Client: My target is a helix-turn-helix domain protein from Treponema, or possibly one domain of it: MCMQTLRQQFIQNLKFFRKQKGMRQLDLALEIGKSSNYINSIENGKYFPSPETIESIARSLGIEPVRLFVKCEESEKEKIAENVISIEETLRSEVLESIQKAFSKIKNA

The starting design is an 82-residue minibinder: SPSVERLFDNSREYFSEIRRRVAGNPEALAELDAIIEEFRARRAAHEAGEDADISYDELMAELDAMGNRALAILRRAEREAQ

The two are predicted to dock like this:
């Protein structure tokens, strides 16, 4: 269900991009110069950061700030598109490898 | 409670990471270890029931204050290394 407030969208995106970069909440907090429970408080909905802090978070995550406000449906479309591209690349590689193995067997026969 | 245990665990990990980063600075390390000892005493007091009426937000503020002191040590050590 993708009917979310702006705050809920931000929290969902923050968790996603932080985890995608392999960062614990404390790692992000340290990088942006914030307290040990700061990111946890944001992700639990207890606090919403200032615009300046949002920019710091985005820089730390290596994304444009607007991506933290992408609607649920748009975020899901981006994930699906990335998965499809990755699957296609994997299949292409596996098919090519299989062809090379088959030719290898013929040459060695 | 699971939520309170998470607050203590988050703080412990935060101190541990700062400790790793200041390990090459004996003065910073000594200052940090004093804060870590304070943290451990605070956790022990909580586990013993000495703060039965503390709220989640009050405990978080106490632990964040310790964390902010540790962060200041790290920033000082980083300036000295430049």
């Amino acid at each position: 269900m993708c009917m979310q407030t702006l705050r809920q969208q931000f929290i969902q995106n923050l968790k996603f991009f932080r985890k995608q970069k392999g960062m614990r909440q404390l790692d992000l907090a340290l990088e942006i110069g914030k307290s040990s429970n700061y990111i946890n408080s944001i992700e639990n909905g207890k606090y919403f950061p200032s615009p300046e802090t949002i920019e710091s978070i985005a820089r730390s995550l290596g994304i444009e700030p607007v991506r933290l406000f992408v609607k649920c449906e748009e975020s899901e479309k981006e994930k699906i598109a990335e998965n499809v591209i990755s699957i296609e690349e994997t299949l292409r590689s596996e098919v090519l490898e299989s062809i090379q193995k088959a030719f290898s067997k013929i040459k060695n026969a | 409670s699971p939520s309170v245990e998470r607050l203590f665990d988050n703080s412990r990990e935060y101190f541990s990471e700062i400790r790793r980063r200041v390990a090459g600075n004996p003065e910073a390390l000594a200052e940090l270890d004093a804060i870590i000892e304070e943290f451990r005493a605070r956790r022990a007091a909580h586990e013993a029931g000495e703060d039965a009426d503390i709220s989640y937000d009050e405990l978080m503020a106490e632990l964040d204050a310790m964390g902010n002191r540790a962060l200041a040590i790290l920033r000082r050590a980083e300036r000295e290394a430049q």

Where does it sit?

Consultant: Nothing here is measured: the structures and outcomes all come from structure prediction. The site includes a hydrophobic patch at target L26, A29 and L30, and a loop, G33 to S35, leading into a helix at S36 and N37.

On binder helix 1, L7 and N10 meet target N37, Y14 and I18 cover target L30, and E17 pairs with target R24. On helix 3, Y56 and D57 meet target K46, M60 touches target N37, D64 hydrogen-bonds to target S35, S36 and N37, and L71 rests against target G33.

Client: What do the binder replacements E17->H and D64->L do?

Consultant: The calculation strongly disfavors this candidate against the start, which remains the template, meaning the best design so far. No reliable binding mode emerges. Leucine cannot make D64's side-chain hydrogen bonds, and histidine lacks the negative charge that suits target R24. Either could be responsible.

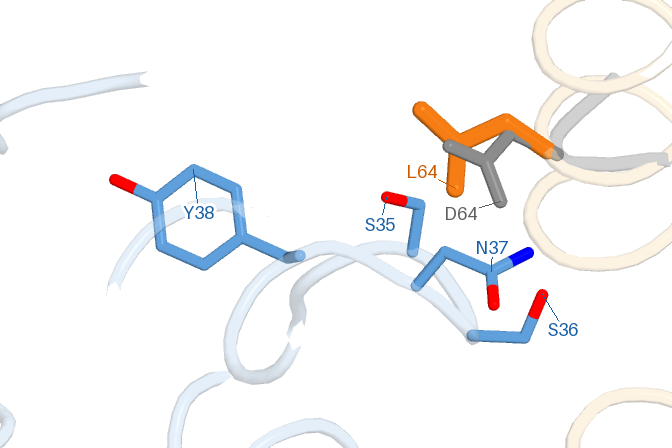
Binder D64->L overlaid on the earlier pose, with the old side chain gray, the new one orange, and target S35, S36, N37 and Y38 blue. These views use one predicted model apiece and draw its polar contacts as dashes; a bond that most other predictions lack is treated as absent in the text.

Client: And D64->H alone?

Consultant: It is also strongly disfavored, with no dependable placement. This isolates position 64: a compact carboxylate probably suits the hydrogen-bond donors of target S35 to N37 better than a bulkier, mostly neutral ring.

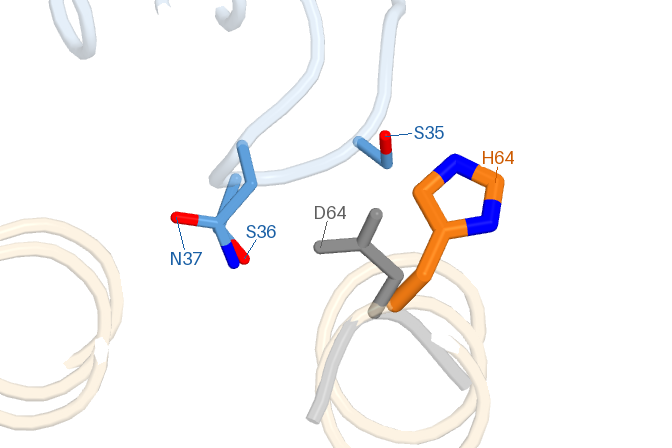
Binder D64->H overlaid on the earlier pose, beside target S35, S36 and N37.

Client: What about E13->D and E17->D in helix 1?

Consultant: The pair is disfavored. Position 13 stays marginal. D17 keeps the salt bridge to target R24 but gives up packing against target L26 and L30, while binder R21 picks up L30. Glutamate's extra length may matter as well as its charge.

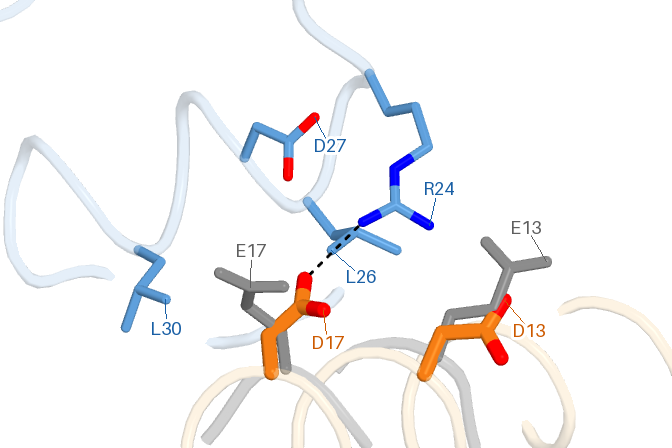
Binder E17->D and E13->D near target R24, L26, D27 and L30.

Client: How do N10->D, L63->G and D64->P fare?

Consultant: They are heavily disfavored, and the complex becomes uncertain. L63 only grazed the target, but N10 and D64 both hydrogen-bonded to its N37. Adjacent glycine and proline could also destabilize helix 3.

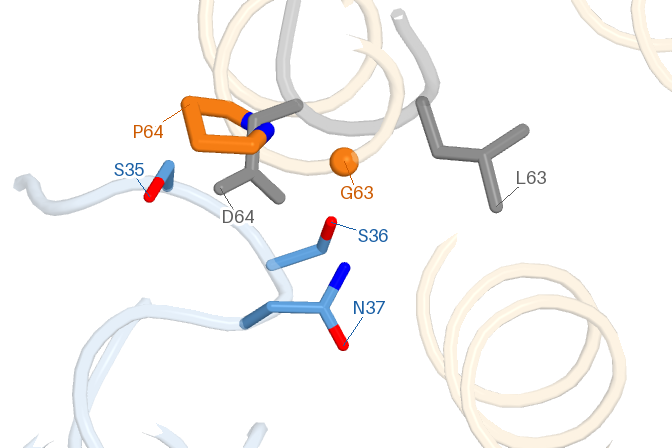
Binder D64->P and L63->G overlaid on the earlier pose, near target S35, S36 and N37.

Client: Suppose Y14->M in helix 1 comes with G67->E in helix 3?

Consultant: The calculation favors that, and both enter the template. M14 loses tyrosine's hydrogen bond to the target K34 backbone but adds packing against target L26. Where glycine made no lasting contact, E67 hydrogen-bonds to the side chain and backbone of target S36. Acids often suit the exposed amides at the start of a helix.

Binder E13 also gains a salt bridge to target R24, while D64 loses bonds to target S36 and N37. Neither replacement can take sole credit.

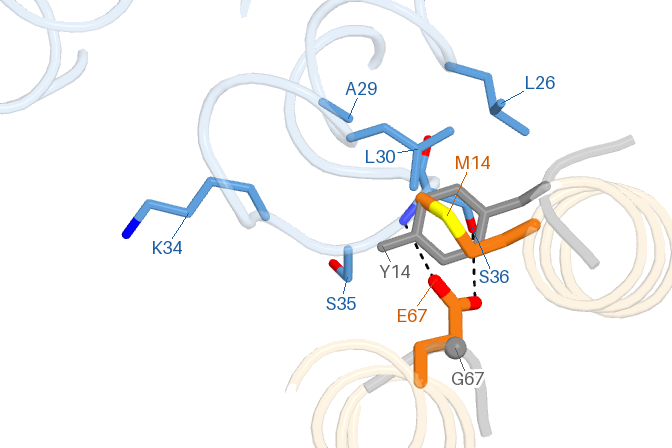
Binder Y14->M and G67->E with target L26, L30, K34, S35 and S36.

Client: What if that acid is shortened, E67->D?

Consultant: This is favored and becomes the template. D67 keeps both bonds to target S36, though it stops packing there. Binder S11 now bonds to S36 too, and M14 reaches target A29. The shorter acid may let helix 1 settle closer.

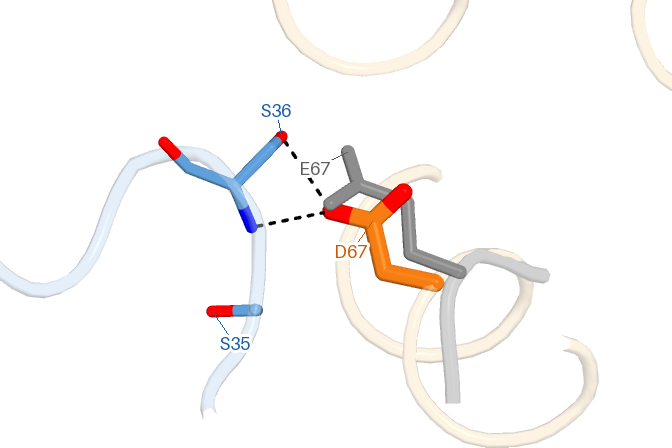
Binder E67->D beside target S35 and S36.

Client: How about M14->Y, D67->E and R75->K?

Consultant: That candidate is disfavored. Y14 regains its bond to target K34 but misses target L26 and A29, and binder S11 loses its bonds to target S36. Position 75 stays peripheral. Poorer coverage of the hydrophobic patch may contribute, as may undoing D67.

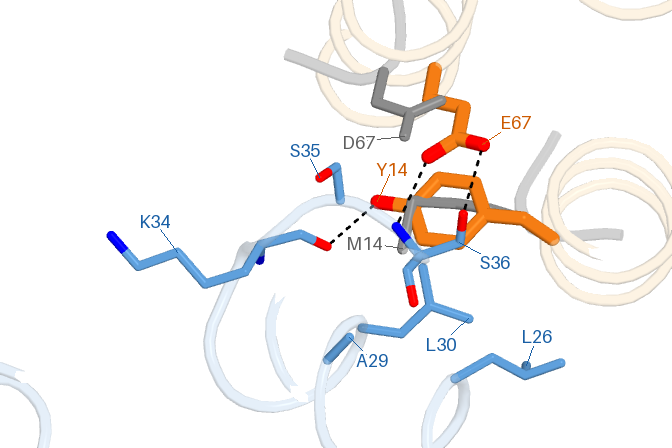
Binder M14->Y and D67->E with target L26, A29, L30, K34 and S36.

Client: And two serines, N10->S and M14->S?

Consultant: They are disfavored by a wide margin. S10 still bonds to target N37, but S14 touches only target S36, abandoning L26, A29, L30 and S35. The lost hydrophobic packing seems the likelier cause.

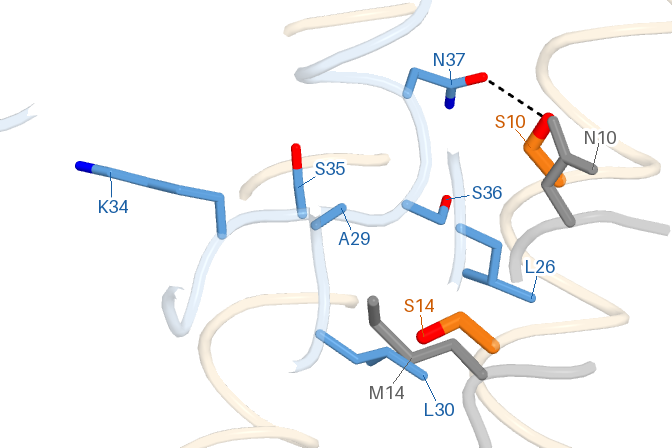
Binder M14->S and N10->S with target L26, A29, L30, S36 and N37.

Client: What does M14->V do alone?

Consultant: The calculation strongly disfavors it. Valine retains target L26 and S36 but loses A29, L30 and S35, and binder S11 again lets go of S36. Being hydrophobic is apparently insufficient without methionine's reach and flexibility.

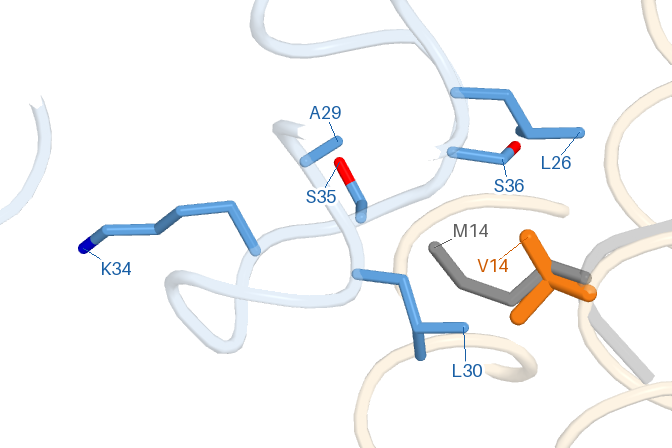
Binder M14->V facing target L26, A29, L30, S35 and S36.

Client: Further along helix 1, what about R21->V?

Consultant: It is disfavored. In the template R21 lies against target L30, whereas valine makes no persistent contact. Arginine's long aliphatic stem probably helps cover the patch's edge.

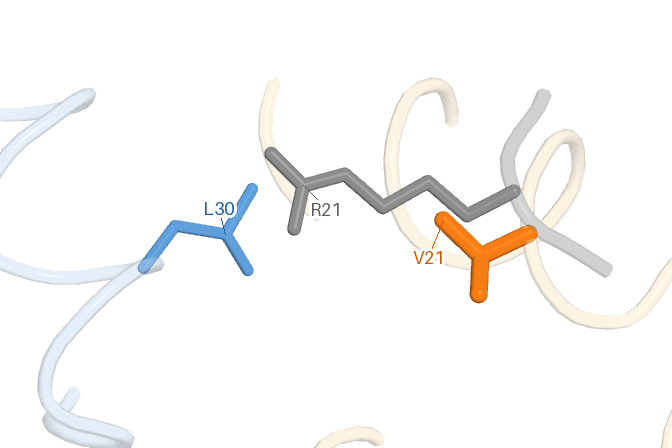
Binder R21->V near target L30.

Client: What happens with M14->F, D67->Q and L71->K?

Consultant: These are strongly disfavored, leaving no trustworthy pose to interpret. A rigid ring replaces methionine, the acid facing target S36 turns neutral, and a positive charge replaces the leucine beside target K34. Any of these could hurt.

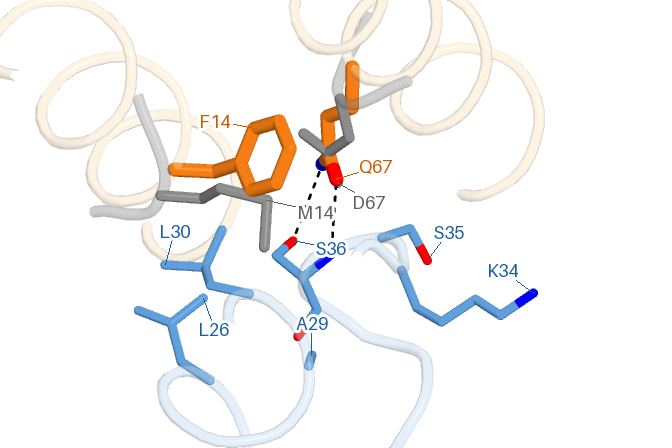
Binder M14->F and D67->Q with target L26, A29, L30, S35 and S36.

Client: And S3->E, near the binder's N-terminus?

Consultant: The calculation is essentially indifferent, so the template keeps S3. Neither side chain engages the target consistently.

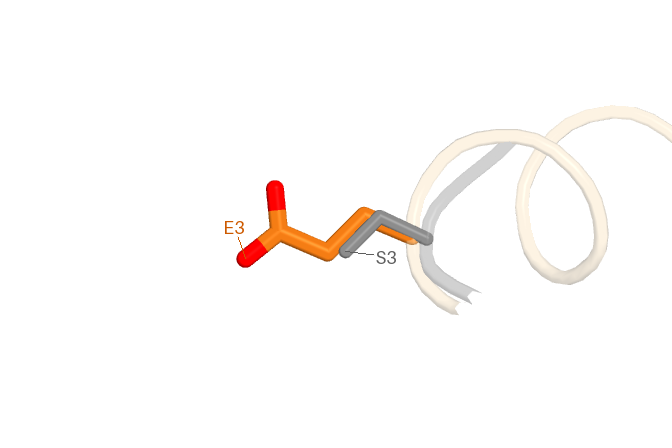
Binder S3->E, with no target residue near enough to draw.

Client: How does the combination M14->V, I18->F and R75->Q do?

Consultant: It is heavily disfavored, without a convincing placement. V14 was already costly alone, so this says little about phenylalanine where I18 met target L30, or glutamine where R75 skimmed target G33.

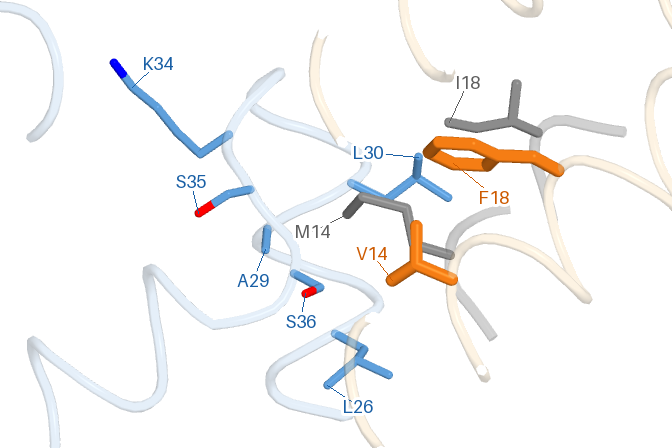
Binder M14->V and I18->F near target L26, A29, L30 and S36.

Client: What about N68->M in helix 3?

Consultant: It comes out about level and is not carried forward. Asparagine only brushed target S35, while methionine lies against both K34 and S35. Added contact need not improve a design.

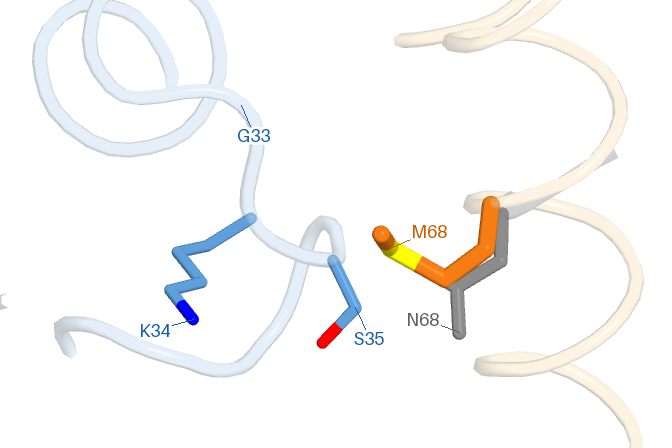
Binder N68->M beside target G33, K34 and S35.

Client: And L7->A, E13->P and D67->E?

Consultant: The calculation disfavors them sharply. E67 still bonds to target S36, but A7 loses target N37 and P13 loses the salt bridge to target R24. Hydrogen bonds from binder N10 and S11 also vanish, perhaps because proline distorts helix 1.

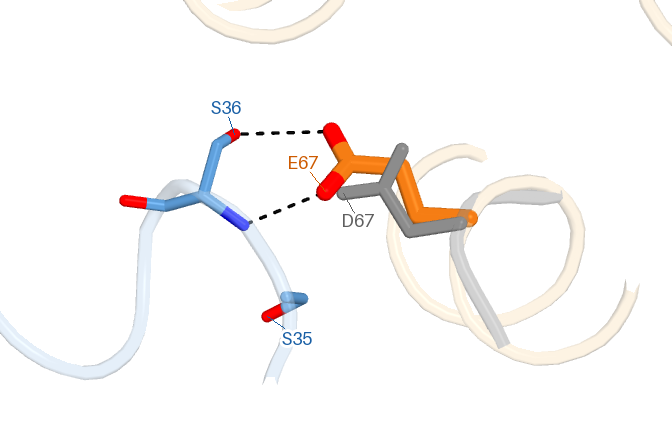
Binder D67->E beside target S35 and S36.

Client: How is L71->V, in helix 3, judged?

Consultant: It is disfavored. Leucine spans target G33 and K34, but valine reaches only G33, and a new bond from binder R75 to the target E31 backbone does not compensate. Leucine's length and greater helix propensity are plausible reasons.

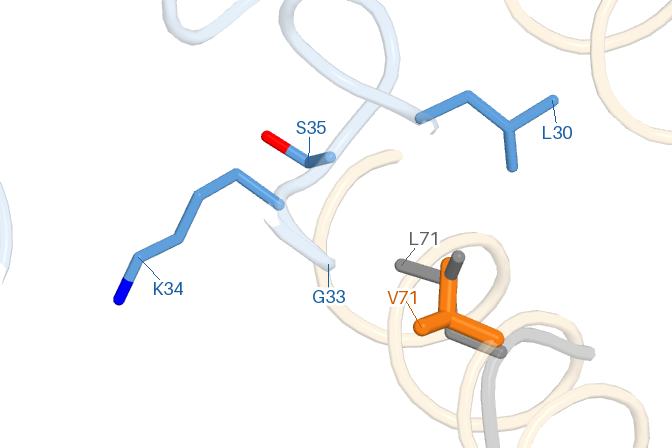
Binder L71->V with target L30, G33, K34 and S35.

Client: What about M60->F, D67->E and N68->M, all in helix 3?

Consultant: This candidate is favored, and all three join the template. M60 had only glancing contacts, whereas F60 sits against target N37, Y38 and S41. E67 keeps the bonds to target S36 and adds N37, and M68 meets target K34. Binder S11 switches from target S36 to N37, L7 and N10 gain backbone hydrogen bonds, and M14 loses target L26.

The broad aromatic face is a tempting explanation, since D67 previously beat E67 and M68 alone was neutral. But F60 is never isolated, and the three may cooperate.

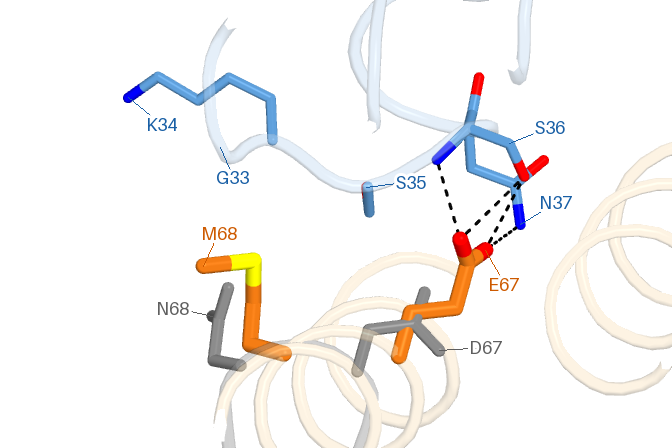
Binder D67->E and N68->M with target G33, K34, S35, S36 and N37.

Client: Back in helix 1, what does N10->Y do?

Consultant: It is strongly disfavored. Tyrosine lies against target N37 and N40 and bonds to N40, but the hydrogen bond to N37 goes, as does binder E67's packing against target S36. The ring may fit this polar junction poorly, though the contacts hardly explain so large a drop.

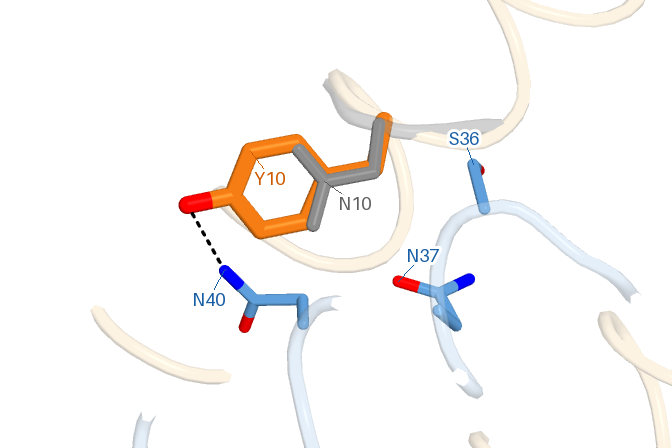
Binder N10->Y beside target S36, N37 and N40.

Client: And N10->H, D64->H and E67->Q?

Consultant: The calculation heavily disfavors them and finds no reliable arrangement. All three original residues hydrogen-bonded within target S35 to N37, and both acids are now gone. D64->H was damaging alone in the starting design, so it may suffice here.

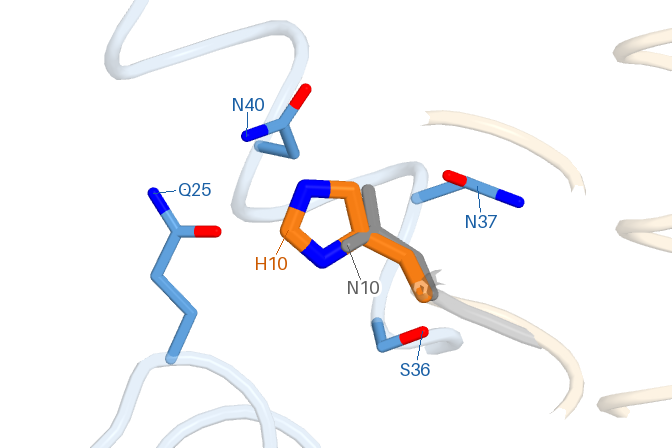
Binder N10->H overlaid on the earlier pose, near target Q25, S36, N37 and N40.

Client: Which design is best overall?

Consultant: The template carrying Y14->M, M60->F, G67->E and N68->M. It is strongly favored over the start and has a confident predicted interface. Its sequence is: SPSVERLFDNSREMFSEIRRRVAGNPEALAELDAIIEEFRARRAAHEAGEDADISYDELFAELDAMEMRALAILRRAEREAQ

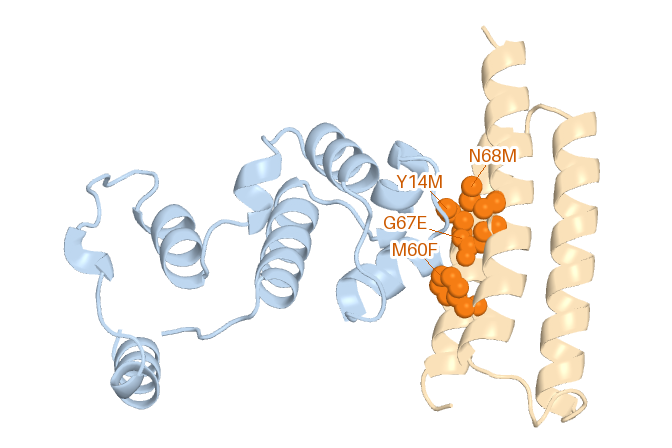
The final complex, with the target pale blue, the binder pale orange, and side chains that differ from the start as orange spheres.

Client: So what does this target want from a binder?

Consultant: The predictions favor a polar network around target S35, S36 and N37, supplied by binder N10, S11, D64 and an acid at 67 whose preferred length seems to depend on its neighbors. For the target's hydrophobic patch they favor long, flexible M14, supported by I18 and R21, with E17 reaching target R24.

Packing surrounds this core: binder L7 and F60 by target N37, Y56 on target K46, and M68 and L71 along the target loop, though M68 shows no benefit alone.

The predictions argue against shortening the side chains at 14, 21 or 71, putting a bulky ring at 10, or giving up the acid at 64. Proline within the contacting helices also looks risky, although it appears only alongside other replacements.